Nanobody recognition of a sporulation and cell division repeat protein

The target is a sporulation and cell division repeat protein from Enterobacterales, or possibly one domain of it. Nothing here comes from a binding experiment: structures and outcomes alike are computed.

Target sequence: MEPPKPKVEAPPAPKPEPKPVVEEKAAPTGKAYVVQLGALKNADKVNEIVGKLRGAGYRVYTSPSTPVQGKITRILVGPDASKDKLKGSLGELKQLSGLSGVVMGYTPN

Starting nanobody: QVQLVETGGGLVQPGGSLRLSCTASGFTSSYDPMTWYRQAPGKQRELVAVINHNGRDTNYTDSVRGRFTISRDNTKNMVYLQMNSLKPEDTAVYYCNVGLNHSWGQGTQVTVSS

Predicted structure:
């Protein structure tokens, strides 16, 4: 016989003191961010951009991992724990890629 | 498909240290960034640390900055997380990952008992 899992909740959460805001549980720590730099159908251009960004040391990722000519490939930079660090990179990313990126939240899984 | 194996977890007292290791196999690229995440019961999986392909660009979530160090050895296709000054709030299952891959290993349990 298996003991029941702790019911849906861990021990009582930190006292849920109401704050003026609706849901201040968004912990400032542990959040992840990415730059969505662009989406291109030109596989050679994607590979060129990725090469430049990797040469400059960026954590660059494509989706799908292998660009296919004529199909959308998204270029992303990250993940990173710091939204501000990614925002600070947008100028250099544009200089290297020709693309204006958008910083957005990333939820793993 | 990428296979991820995390090791090095255990039970440790507050203030103690652990070193986690991660081996990635299957499809991998030396250009993919590598990350450590953690998940405590009832919580979302959170980013802990990230490292770029050559190991020179790293970042950390604020709650571990200064205590944890991510590193990688590309000749062994491994990533590490050195965890010092451990606190009870660091208790979680730790996962590594490659790029933005959607497959996860089983993780390694870290328990910091008070």

Numbering is sequential along each chain, with no antibody scheme. The starting design meets the target with both framework and loops. In the framework, Leu47 forms a backbone-to-backbone hydrogen bond with target Gly30, while Tyr37 and Trp104 rest against target Pro108. CDR1 and CDR2 lie along target Arg54, Gly57, Arg59, Pro79 and Asp80, and CDR3 reaches target Tyr61 and Tyr106. Each change is made in the binder, on the best design so far, called the parent sequence.

(1) The first change is Asp57 to Tyr, in CDR2, where the aspartate forms salt bridges with target Arg59 and Lys85. The predicted call is that binding is up, and the variant becomes the parent sequence. Tyr57 hydrogen-bonds to target Asp80 and lies against it and Lys85. The ring's broader surface may outweigh the lost charge pairs.

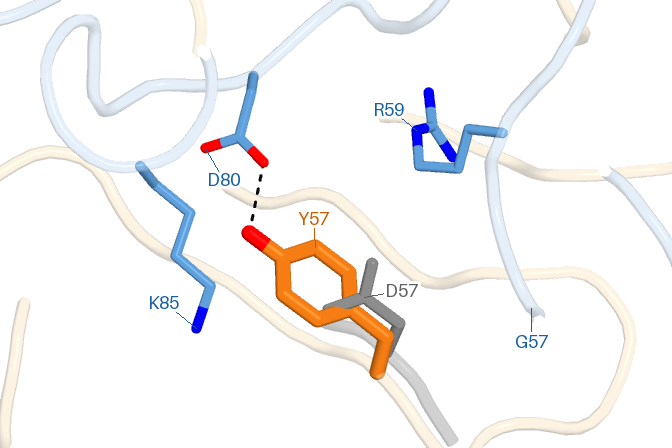
Asp57 to Tyr, with the old side chain gray, the new one orange, and target Gly57, Arg59, Asp80 and Lys85 blue. In every panel, a dashed line is a polar contact in that particular model; the description keeps to bonds found in a majority of the models.

(2) Tyr57 to Asn replaces the ring that meets target Asp80 and Lys85. The computed verdict is an impaired binder, so tyrosine stays. The asparagine hydrogen-bonds instead to target Arg59 and the backbone of target Gly57. Like aspartate, it is short and polar, which suggests that reach and packing matter here.

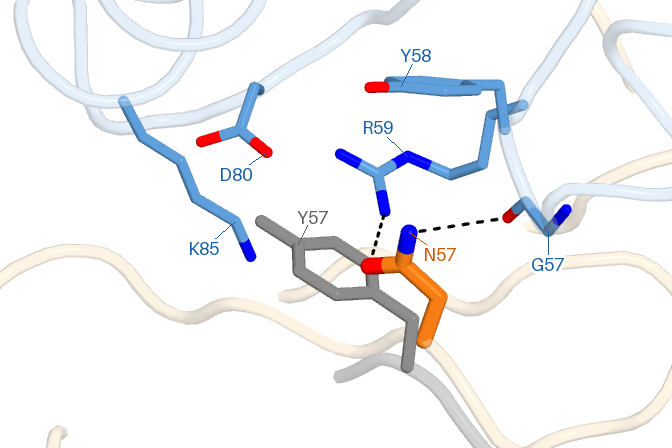
Tyr57 to Asn, beside target Gly57, Arg59, Asp80 and Lys85.

(3) This variant combines Tyr31 to Ile in CDR1 with Asn59 to Thr in CDR2. The tyrosine leans on target Arg54, and the asparagine hydrogen-bonds to target Asp80. A large impairment is predicted, and neither change is kept. The binder cannot be placed reliably, so there are no new contacts to interpret, and either change could be responsible.

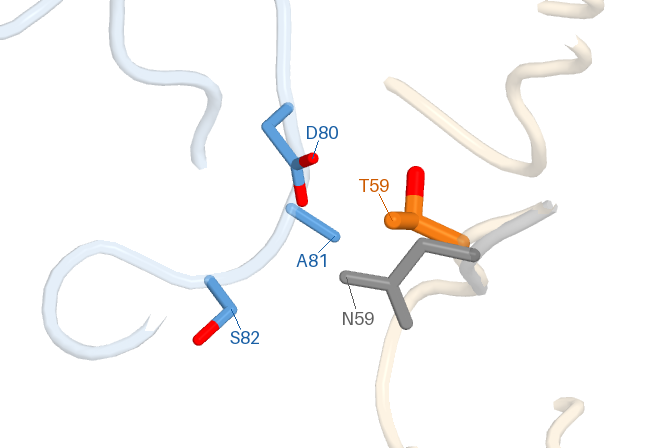
Asn59 to Thr, laid onto the parent's pose near target Asp80, Ala81 and Ser82.

(4) Ile51 to Val shortens a CDR2 residue whose backbone hydrogen-bonds to target Arg59. The change is predicted to reduce binding greatly and is dropped. Val51 has no stable contact with the target, and binder Leu47 loses touch with target Asp80. Since the original bond uses the backbone, the isoleucine side chain probably acts indirectly, by holding the loop in position.

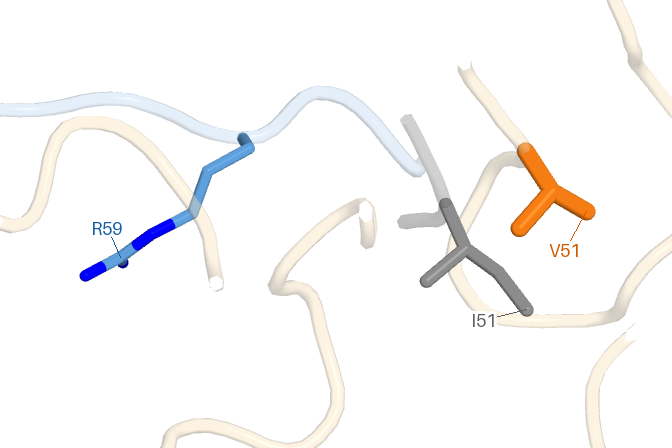
Ile51 to Val, beside target Arg59.

(5) Pro33 to Gly removes a CDR1 ring that rests on target Arg59. With glycine in place, modelled binding is stronger than for the parent sequence, and the change is carried forward. Gly33 only grazes the arginine. The contacts do not explain the gain, though extra room or backbone freedom may help neighbouring residues settle.

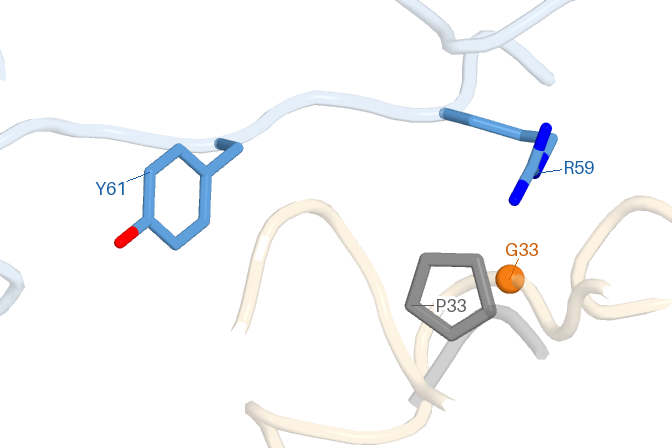
Pro33 to Gly, beside target Arg59 and Tyr61.

(6) His102 to Asn alters a CDR3 residue in marginal contact with target Asn109. Predicted binding is flat, and the parent sequence keeps histidine. The new side chain brushes the same residue just as lightly, so this peripheral position seems to contribute little.

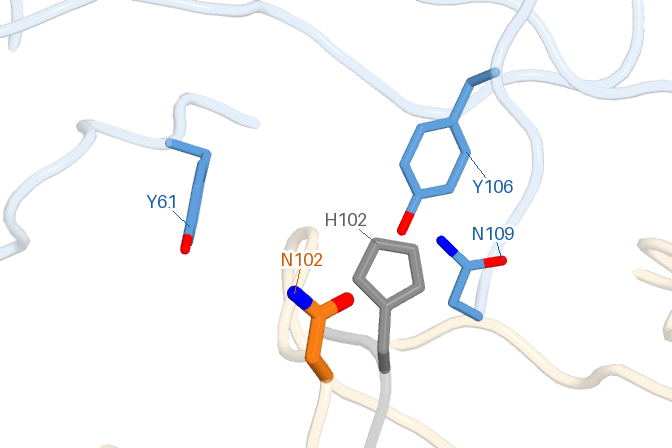
His102 to Asn, near target Tyr61, Tyr106 and Asn109.

(7) Leu100 to Val trims the CDR3 side chain that now covers a hydrophobic patch of target Val34, Tyr61, Leu76, Pro79 and Tyr106. The modelled verdict is an equivalent binder, and leucine stays. Val100 reaches only target Tyr106. The contacts leave unexplained why losing so much packing costs so little.

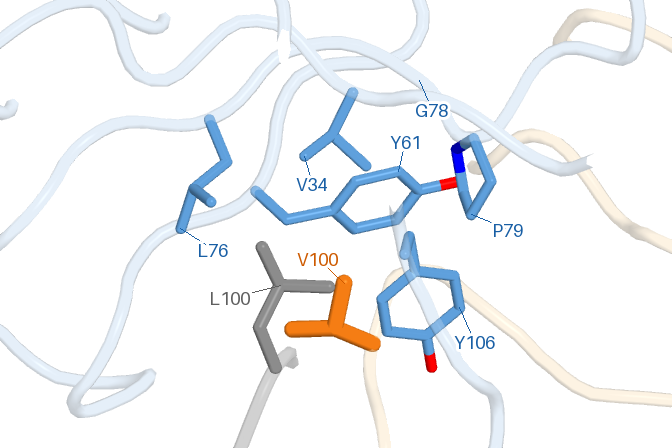
Leu100 to Val, with target Val34, Tyr61, Leu76, Pro79 and Tyr106.

(8) Val50 to Gln puts a longer, polar side chain in CDR2, where valine sits against target Arg59. On this target the expected result is a severe impairment, and valine is retained. No dependable binding arrangement emerges. Glutamine may crowd the site or bury an amide without a partner.

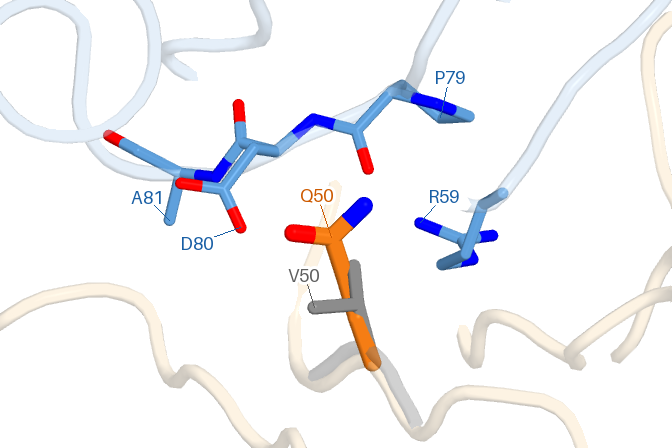
Val50 to Gln, laid onto the parent's pose near target Arg59, Pro79, Asp80 and Ala81.

(9) Leu100 to Phe comes together with Asn101 to Ser. The leucine occupies the target's hydrophobic patch, while the asparagine has no lasting contact. The pair is predicted to enhance binding, and both enter the parent sequence. Phe100 keeps leucine's partners and adds target Gly78, and Ser101 remains unengaged. A flat aromatic ring plausibly suits this tyrosine-lined surface, but this variant alone cannot divide the credit.

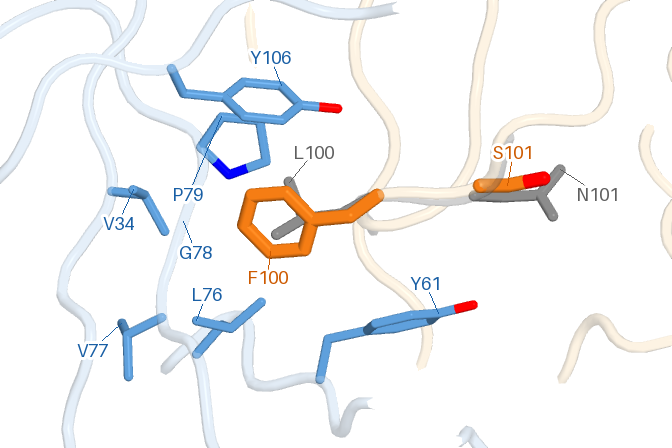
Leu100 to Phe and Asn101 to Ser, with target Val34, Tyr61, Leu76, Gly78, Pro79 and Tyr106.

(10) Tyr31 to Arg is paired with Phe100 to Trp. By now Tyr31 has no persistent partner, whereas Phe100 spans the patch. With both in place, computed binding is far weaker than for the parent sequence, which stands. Arg31 skims target Arg54, and Trp100 misses target Gly78 and Pro79. Binder Asn52 also loses its hydrogen bond to target Gly57, and binder Trp104 parts from target Asn109. The bulkier ring may shift the binder, or the arginines may repel each other.

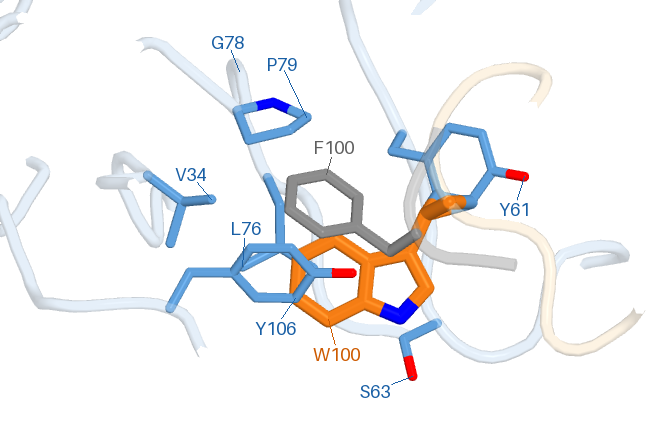
Phe100 to Trp, with target Val34, Tyr61, Leu76, Gly78, Pro79 and Tyr106.

(11) Thr35 to Arg in CDR1 accompanies Asn52 to Met in CDR2. The threonine now hydrogen-bonds to target Arg59, while the asparagine lies against that arginine and bonds to the backbone of target Gly57. The predicted call is that binding is sharply down, and both changes are dropped. The binder's position becomes uncertain. Possible causes are a positive charge beside target Arg59 and the loss of the hydrogen-bonding amide.

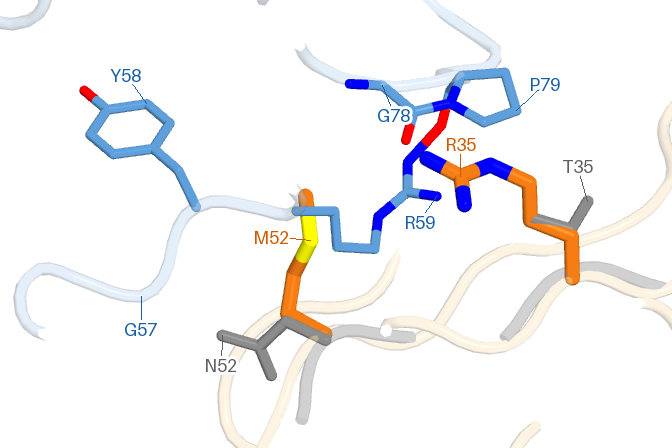
Thr35 to Arg and Asn52 to Met, laid onto the parent's pose near target Gly57, Arg59 and Pro79.

(12) Asn52 to Asp and Phe100 to Met alter, respectively, the amide bonded to target Gly57 and the ring on the patch. The computed verdict is a heavily impaired binder, and the parent sequence stands. Met100 touches the same residues as phenylalanine. Asp52 stays against target Arg59 but loses the backbone bond. Binder Thr35 no longer bonds to that arginine, and binder Tyr57 comes to rest on it. Aspartate's inability to donate a side-chain hydrogen bond may disturb this network, although methionine could share the blame.

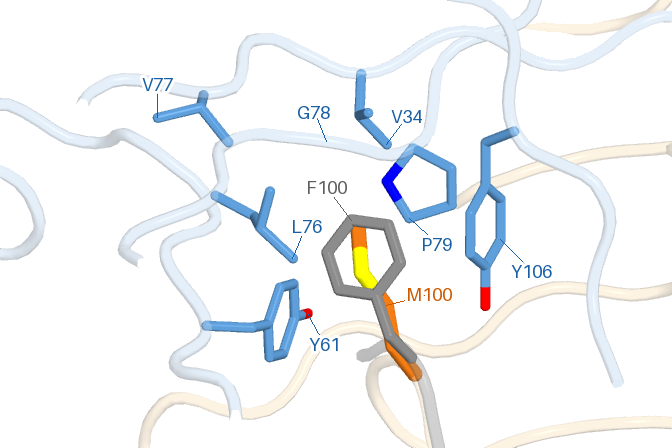
Phe100 to Met, with target Val34, Tyr61, Leu76, Gly78, Pro79 and Tyr106.

(13) Phe100 to Leu replaces the ring on the patch while leaving binder Ser101 in place. This is predicted to reduce binding, so phenylalanine stays. Leucine keeps the other partners but loses target Gly78. The comparison isolates position 100 and supports a contribution from phenylalanine itself, probably through closer fit.

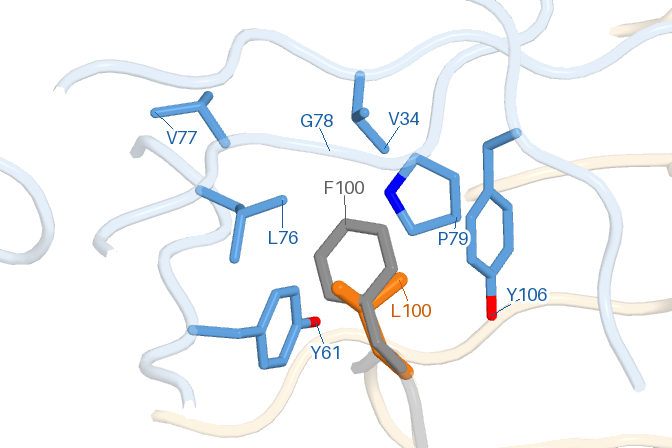
Phe100 to Leu, with target Val34, Tyr61, Leu76, Gly78, Pro79 and Tyr106.

(14) Asp32 to Tyr enlarges a CDR1 residue that only brushes target Arg54. The prediction is that it greatly reduces binding, and aspartate is kept. The variant finds no convincing placement. So faint a contact hardly explains the loss; the aspartate may shape its loop or complement the target's nearby positive charge.

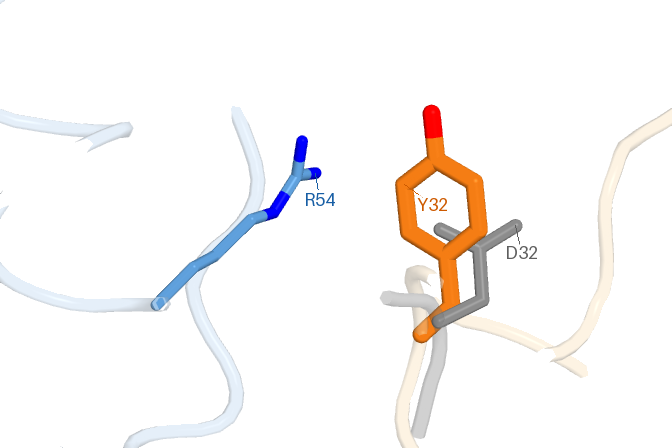
Asp32 to Tyr, laid onto the parent's pose near target Arg54.

(15) Val50 to Glu places an acid where valine meets target Arg59. With glutamate in place, expected binding is much weaker than for the parent sequence, and valine stays. Although a salt bridge is conceivable, no reliable complex is predicted. Taken with glutamine, this suggests a site that tolerates long polar side chains poorly.

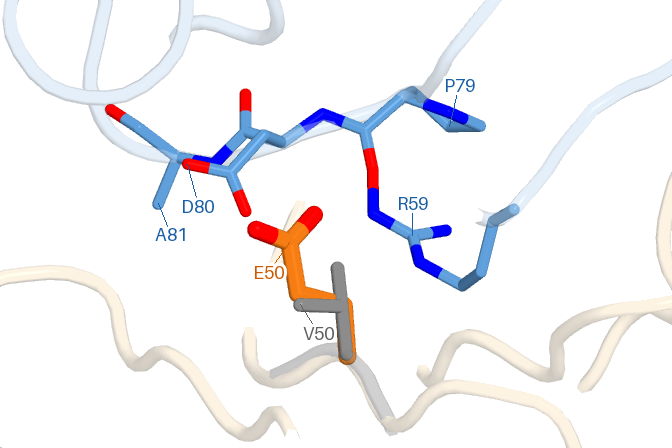
Val50 to Glu, laid onto the parent's pose near target Arg59, Pro79, Asp80 and Ala81.

(16) Phe100 to Ser and Ser101 to Ala change the ring on the patch and its unengaged neighbour. Predicted binding is steeply down, and neither is adopted. Ser100 touches only target Tyr61, and Ala101 has no settled contact. Uncovering the hydrophobic surface is the likelier cause, though the alanine is not tested alone.

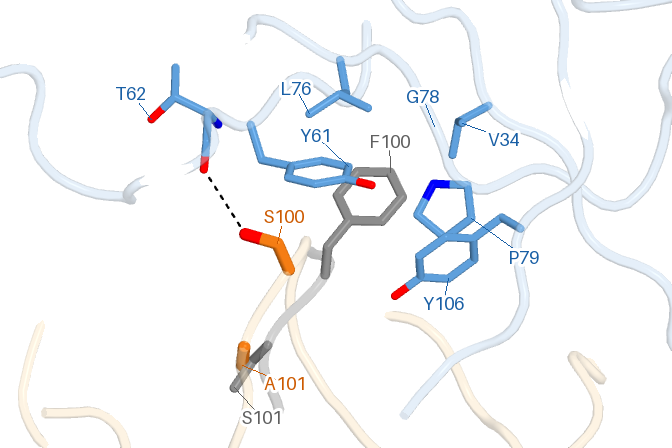
Phe100 to Ser and Ser101 to Ala, with target Val34, Tyr61, Leu76, Pro79 and Tyr106.

The best design overall is variant 9, carrying Pro33 to Gly, Asp57 to Tyr, Leu100 to Phe and Asn101 to Ser. It is predicted to bind far better than the starting design, and its interface is modelled with confidence.

Final sequence: QVQLVETGGGLVQPGGSLRLSCTASGFTSSYDGMTWYRQAPGKQRELVAVINHNGRYTNYTDSVRGRFTISRDNTKNMVYLQMNSLKPEDTAVYYCNVGFSHSWGQGTQVTVSS

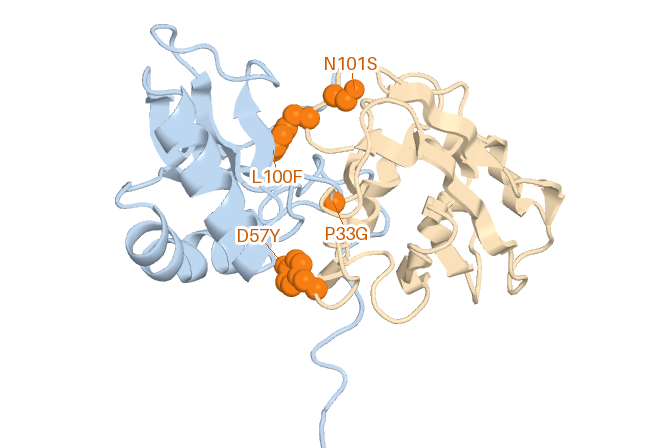
The whole final complex, with the target pale blue, the binder pale orange, and side chains that differ from the start as orange spheres.

For this target, the predictions favour a hydrophobic side chain at binder position 100, with phenylalanine the best of those tried, over target Val34, Tyr61, Leu76, Gly78, Pro79 and Tyr106. Around target Arg59 they favour compact, uncharged binder residues: Gly33, nonpolar Val50, and hydrogen-bonding Thr35 and Asn52, although the last two are tested only in paired changes. At target Asp80 they favour the aromatic binder Tyr57, with binder Asn59 alongside. The framework contacts of binder Tyr37, Leu47 and Trp104 persist but are untested. The predictions argue against long polar side chains at binder position 50, short polar ones at 57, and assuming that binder Asp32 or Ile51 is free to change because its side chain makes little contact.